# Shaping a minibinder against a histidine phosphatase family protein

The site on this histidine phosphatase family protein posed a mixed chemical problem. Its loops carried arginine, lysine and histidine alongside glutamates, exposed isoleucines and a proline, while a helix supplied aromatic rings flanked by acids. A binder had to cover the nonpolar surfaces while leaving the neighbouring polar groups either a partner or access to water.

Target sequence: MSTTFFLVRHAIKAKAIGDVPITSIGVQQAQLTARYFHDFPITAIFSSPLRRAKETADYIALETKSTINVNSRLRERANWGDLPGQTFDEFVAMWERCTCEPEYKPPVGDSAKQVGVRLSSLLTELAKKHPVHSNIVIVTHGGLITDFLVNTLPKNQLDVWHPNFVAVQSKLVPECSITTLIYESGKFKITDFASVEHLKHHTANVNDTKTYKSI

Starting minibinder, 67 residues: RLMTDEELEEFLDELKEFMEKGEPDYVASQIAHAKVGEELSDEAYEKLKAEFADDISEDDYIYHFYG

Predicted starting complex, target first:
């Protein structure tokens, strides 16, 4: 009795403070990500309430003829703009402290431990509410994905996917990457981590196959 | 796995094409994620950032990691 979760980090966002939209390149990423899901029987799509995640999820929902369920537990650990007067450099410093000190609660936002717990709780609830063998798409954020993985899975399982995973986690999840989890018998297992393979096919392969970078 | 010198040259050429099209956010994203993916040495990363220094700030690169 298993459930498959696809954790999608939102597409490239506008470079500005606050609750910002995705960029024109971000739209292209979201469209390629949506095409990846075209052939899956998608049971449900859940999204963070932040605009960048909802806009990314909209493309997936359109392609799969599904609707989006917004859930506040999918919000990023913290968002630049939530703490009045916080500069970007101060936001980065606060973020890195949250990473290094999992129980540190920032002035606005959640500790890394709290973030991991709220995602594991939500995914467990969704597995119980949906039929066995459901495919559930979760459109969310880089910090939420890594906080969940670090809080939920043993270090040796994580290090299979990237050496020193815990230490470098803030940098490991590209925009519109897909992390695939299987939930079975109360346990999560990563079957694919932060994949960007679906983003590479739109760049014609003739001269540039080694640029399998995300778009 | 690090890019070869040939792969790095081709990567830079592609990035220059996107810069000419007015897509600095794409260029910043590609460089940032290639560094994290361990496809760029520290030296190559600094060299690529220096190439686009007039158009892309350090904050523009790290912005892609936080959110």
């Amino acid at each position: 009795m298993s459930t498959t979760f696809f954790l999608v980090r939102h597409a490239i966002k506008a470079k500005a403070i606050g609750d910002v939209p995705i960029t024109s390149i971000g739209v292209q990423q979201a469209q390629l990500t949506a095409r990846y899901f075209h052939d899956f029987p998608i049971t449900a799509i859940f999204s963070s309430p932040l605009r960048r995640a909802k806009e990314t999820a909209d493309y997936i929902a359109l392609e799969t003829k599904s609707t989006i369920n917004v859930n506040s537990r999918l919000r990023e650990r913290a968002n630049w703009g939530d703490l009045p007067g916080q500069t970007f450099d101060e936001f980065v410093a606060m973020w890195e402290r949250c990473t290094c000190e999992p129980e540190y609660k920032p002035p606005v936002g959640d500790s890394a431990k709290q973030v991991g717990v709220r995602l594991s709780s939500l995914l467990t609830e969704l597995a119980k509410k949906h039929p066995v063998h459901s495919n559930i798409v979760i459109v969310t954020h880089g910090g939420l994905i890594t906080d969940f993985l670090v809080n939920t899975l043993p270090k040796n399982q994580l290090d299979v996917w990237h050496p020193n995973f815990v230490a470098v986690q803030s940098k490991l999840v590209p925009e519109c990457s897909i992390t695939t989890l299987i939930y079975e018998s109360g346990k999560f297992k990563i079957t694919d981590f932060a994949s960007v393979e679906h983003l590479k096919h739109h760049t014609a392969n003739v001269n540039d196959t080694k640029t399998y970078k995300s778009i | 796995r690090l890019m070869t010198d040939e792969e790095l040259e081709e990567f830079l050429d592609e990035l220059k094409e996107f810069m000419e099209k007015g897509e600095p956010d794409y260029v910043a994203s590609q460089i940032a994620h290639a560094k994290v993916g361990e496809e760029l040495s520290d030296e190559a990363y600094e060299k690529l950032k220096a190439e686009f220094a007039d158009d892309i700030s350090e904050d523009d690169y790290i912005y892609h990691f936080y959110g």

All structures and effects described here were computed, and none was measured in an experiment. Each mutant was made from the best design so far, called the current lead.

## 1. S29Y

In simulations of the complex, the S29Y mutant was predicted to bind more favorably than the starting design. On the binder's second helix, both serine and tyrosine rested against target I12, but the aromatic ring probably covered that nonpolar side chain more fully. The gain came even though binder H33 lost its hydrogen bond to target E175. S29Y was carried forward.

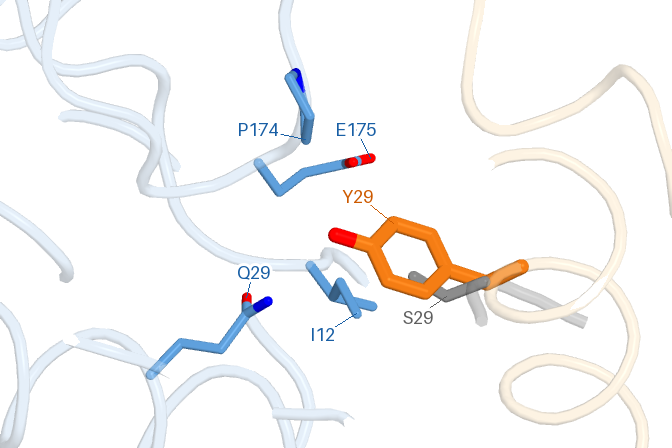
S29Y near target I12, Q29, P174 and E175, with the old side chain gray, the new one orange and target residues blue. In every panel, a dashed line is a polar contact in that particular model; the text follows the consensus of the predictions, so the two can differ.

## 2. E23R

With E23R, the binder's predicted affinity fell sharply. This loop position lay against target I25 as either glutamate or arginine, and several contacts appeared elsewhere, so the contacts did not explain the loss. The charge reversal may have been unwelcome at a site already rich in basic residues. The current lead kept E23.

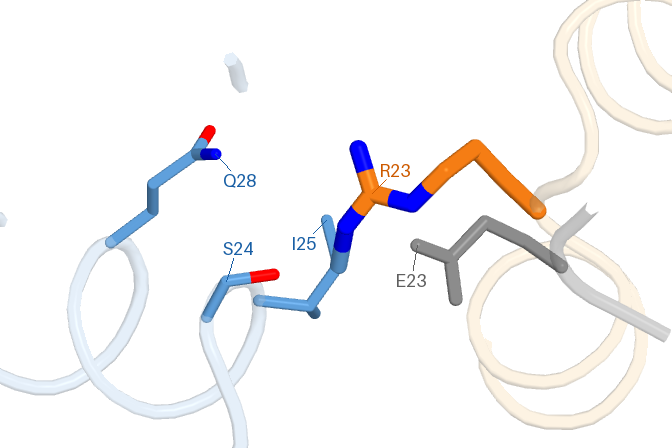
E23R beside target S24, I25 and Q28.

## 3. Q30F

Q30F was expected to weaken binding. Neither glutamine nor phenylalanine at this second-helix position held a lasting contact with the target, yet the binder settled differently, and its V36 backbone gained a hydrogen bond to target H162. The cost was presumably indirect, and the mutation was dropped.

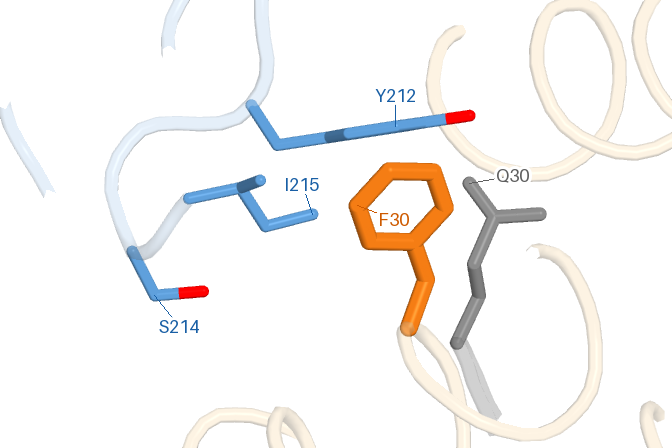
Q30F with target Y212, S214 and I215.

## 4. E23D+Y29S

The predicted effect of E23D+Y29S on binding was strongly negative. Binder D23 stayed against target I25 and added a hydrogen bond to its backbone, while binder S29 exchanged contact with target I12 for a hydrogen bond to target E175.

New hydrogen bonds need not repay lost nonpolar contact, because polar groups must give up water to form them. Removal of the tyrosine was a plausible cause, given the first mutant, but the two effects could not be separated. Neither mutation was kept.

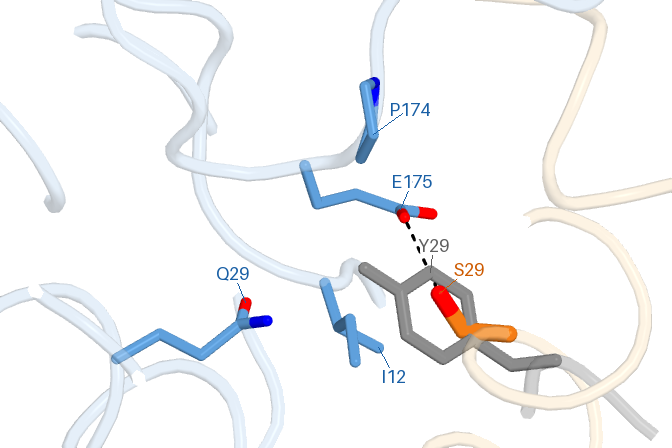
Y29S among target I12, Q29, P174 and E175.

## 5. E23N+Y66K

In the modelled complex, E23N+Y66K bound far less favorably than the current lead. Binder N23 only grazed target I25. Near the binder's C terminus, Y66 had lain against target V92, W95 and E96 and hydrogen-bonded to E96. Lysine lost that bond and the V92 contact, although its backbone bonded to target K13.

A flexible cation seemed a poor substitute for the ring, even beside a glutamate. However, the binder also moved, and either mutation could have been responsible. Both were discarded.

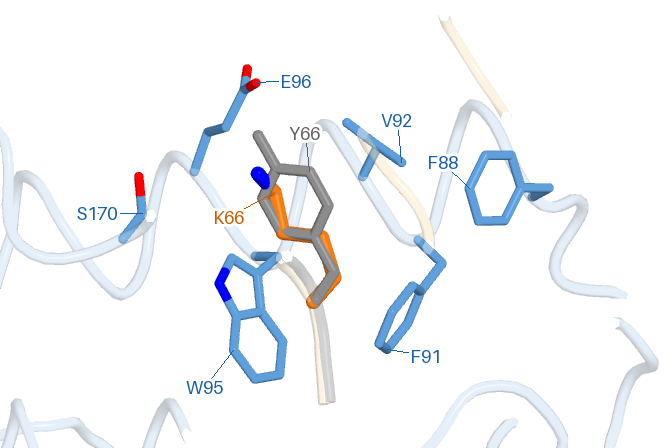
Y66K with target residues including V92, W95 and E96.

## 6. H33R

When the binder was modified by H33R, its computed affinity rose. Histidine on the second helix had leaned on target P174. Arginine preserved that contact and added a hydrogen bond to the backbone of target K171. Its length probably let it reach the carbonyl oxygen, which can accept a hydrogen bond even when its own residue is positively charged. H33R joined S29Y in the current lead.

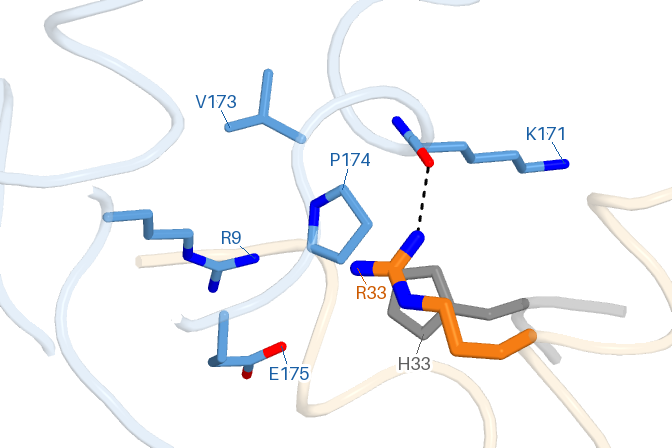
H33R near target K171, V173, P174 and E175.

## 7. F18H

F18H was predicted to weaken binding. Phenylalanine on the binder's first helix had brushed target I25, whereas histidine found no stable partner, and binder D25 lost contact with target K15. The more polar ring may have suited this nonpolar edge less well, or disturbed the binder's own packing. F18 stayed.

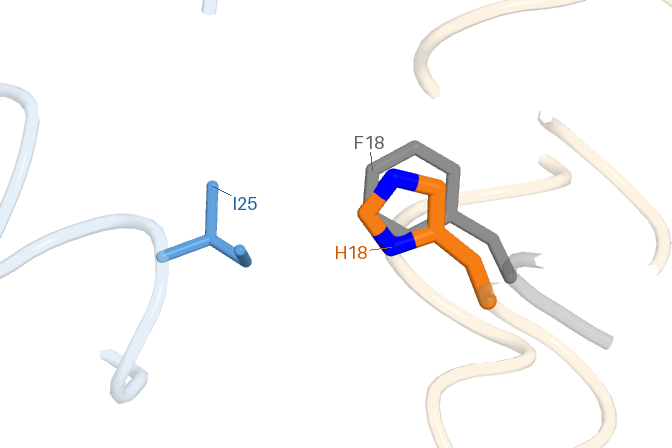
F18H and target I25.

## 8. R33Y+F65K

The computed effect of R33Y+F65K was a large loss of binding. Binder Y33 still met target P174 but lacked arginine's hydrogen bond to the target K171 backbone. On the binder's fourth helix, F65 had rested on target K171, while lysine only skimmed target R9, W95, S170 and K171.

The pair thus removed a hydrogen bond and put a positive charge near two basic residues. Either change could have been costly, and neither was retained.

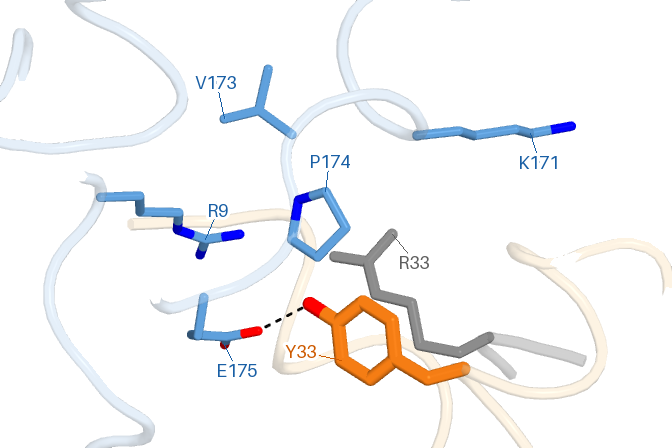
R33Y beside target K171, V173, P174 and E175.

## 9. D59R

In simulations, the D59R mutant was predicted to bind about as favorably as the current lead. Arginine at this fourth-helix position maintained contact with target F88 and removed a negative charge close to target D89, while binder D25 gained a salt bridge to target K15. However, binder Y63 lost its contacts with target K13 and its hydrogen bond to the target A14 backbone. Gains and losses may have cancelled, and D59 remained.

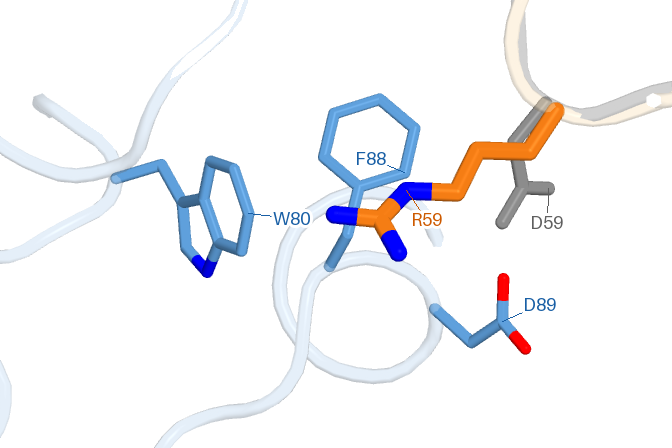
D59R with target W80, F88 and D89.

## 10. E7K

After the E7K mutation, predicted affinity dropped steeply. This first-helix position had no persistent target contact in either form. The binder nevertheless shifted, separating its D59 from target F88 and loosening its D60 against target K15. As with E23R, added positive charge may have mattered, although D59R had shown that such a reversal could be tolerated elsewhere. E7K was set aside.

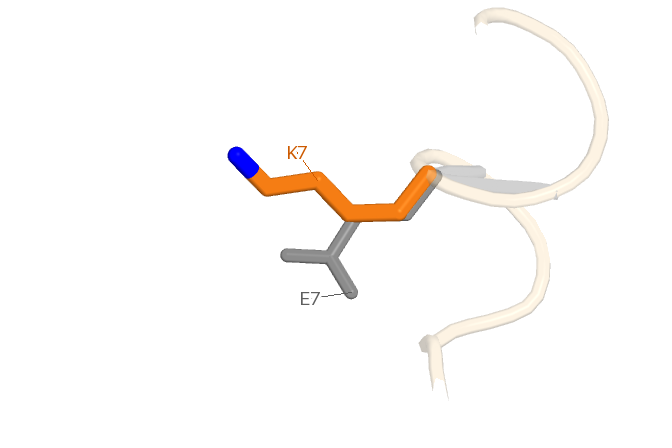
E7K, with the earlier binder overlaid on the new pose and no target residue near enough to draw.

## 11. Y26S

Y26S was expected to weaken binding greatly. Tyrosine on the second helix had spanned target I12 and I25 and hydrogen-bonded to the backbone of target S214. Serine scarcely reached I25, and binder E23 lost its contact with that residue too. Both side chains carry a hydroxyl, so the ring's reach and nonpolar surface were probably what mattered. The current lead kept Y26.

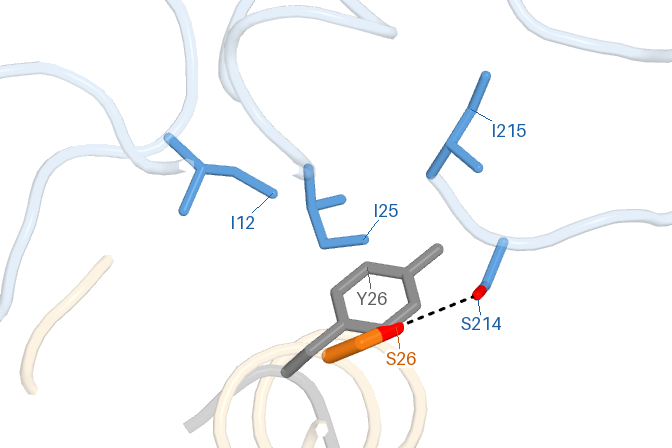
Y26S among target I12, I25, S214 and I215.

## 12. D5E

The modelled effect of D5E on binding was strongly negative. The mutation lengthened a first-helix side chain by one methylene without changing its charge, and neither version engaged the target. Elsewhere, binder D25 gained a salt bridge to target K15 as binder D60 lost its packing there. These small changes did not account for so large a loss. D5 was retained.

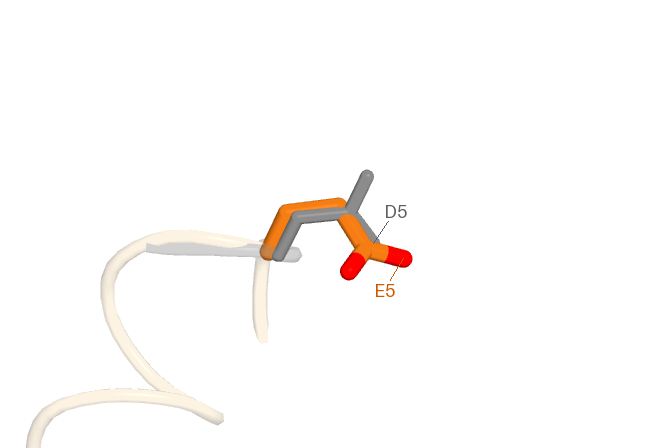
D5E, with the earlier binder superimposed on the new pose and no target residue within drawing range.

## 13. Q30R+V36A

In simulations of the complex, Q30R+V36A was predicted to bind more favorably than the current lead. Both positions lay on the second helix, where R30 made glancing contact with target S214 and A36 kept only a trace of valine's contact with target K171.

Elsewhere, binder Y29 settled against target E175, and the backbones of binder Y66 and G67 gained hydrogen bonds to target K13 and H10, respectively, while other hydrogen bonds were lost. The benefit may have come from this wider adjustment, and neither mutation could be credited alone. Both were carried forward.

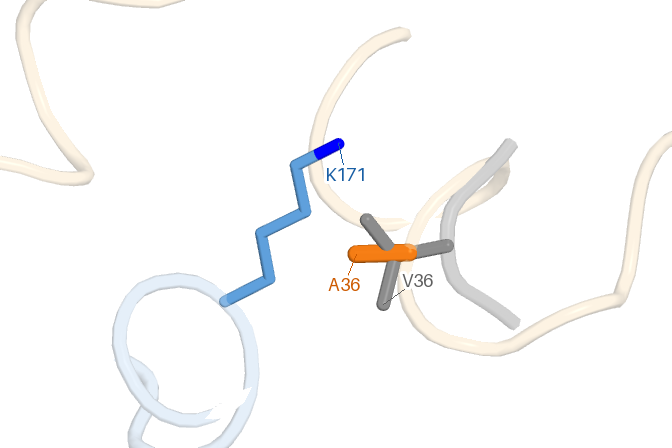
V36A next to target K171.

## 14. E17L

With E17L, the binder's predicted affinity held roughly steady. Glutamate on the first helix had formed a salt bridge with target K210, and leucine offered no contact in its place. The bridge apparently contributed little, as is common for ion pairs exposed to water. The current lead was unchanged.

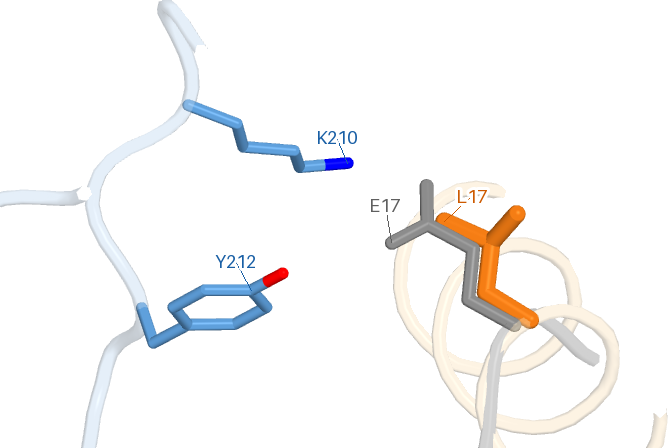
E17L with target K210 and Y212.

## 15. Y26Q+H64E

Y26Q+H64E was predicted to weaken binding severely. Binder Q26 still met target I25 but no longer covered I12. On the fourth helix, binder E64 preserved the backbone hydrogen bond to target R9, but replaced histidine's hydrogen bond to target E175 with a close approach of two negative charges.

The binder moved, and its D60 lost the salt bridge to target K15. Lost packing and charge repulsion were both plausible causes, and the pair was rejected.

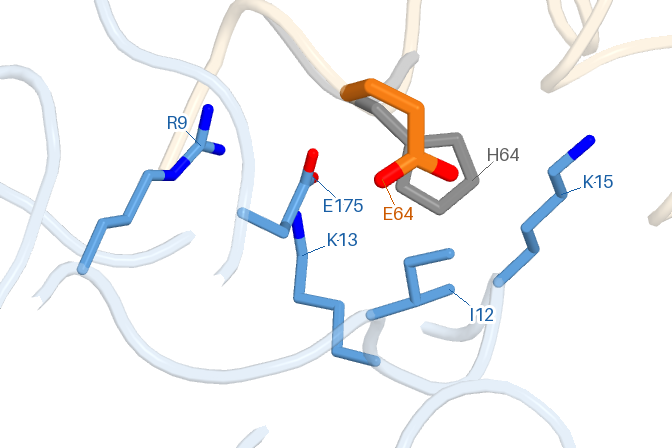
H64E near target R9, I12, K13, K15 and E175.

## The resulting design

The best design overall combined S29Y+Q30R+H33R+V36A and was predicted to bind far more favorably than the starting minibinder, with a confidently modelled interface.

Final sequence: RLMTDEELEEFLDELKEFMEKGEPDYVAYRIARAKAGEELSDEAYEKLKAEFADDISEDDYIYHFYG

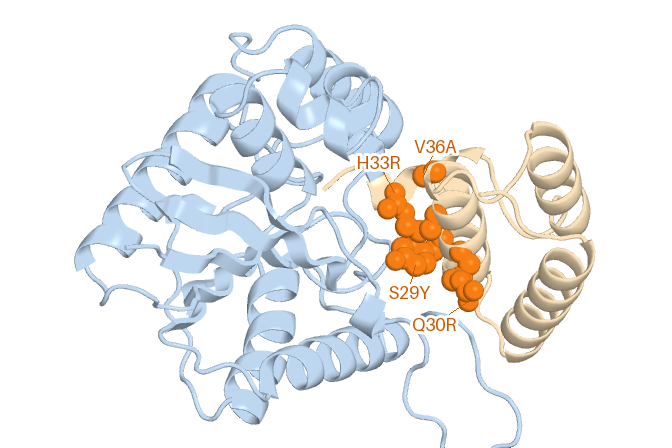
The whole final complex, with the target pale blue, the binder pale orange and side chains that differ from the start as orange spheres.

## What this target wants from a binder

The predictions favored tyrosines at binder positions 26 and 29 to cover target I12 and I25, with binder F18 and E23 also bordering I25. In the final model, binder Y29 additionally hydrogen-bonded to target Q29 and E175. Binder position 33 favored arginine, a long donor able to reach the target K171 backbone while lying against P174. Binder R30 and A36 were supported only as a pair.

The binder's C-terminal region carried much of the remaining interface. Its D60 paired with target K15, and its I62 and Y63 met target F88, although none of these was mutated. The predictions also favored keeping binder H64 as a hydrogen-bond partner for target E175, binder F65 against target K171, and binder Y66 across target V92, W95 and E96, on evidence from double mutants alone.

The predictions argued against replacing interface aromatics with small or charged side chains, reversing the charge of binder E7 or E23 and, more tentatively, placing an acid beside target E175. Positions without target contacts were not automatically free to vary, since D5E, E7K and Q30F all lowered predicted binding.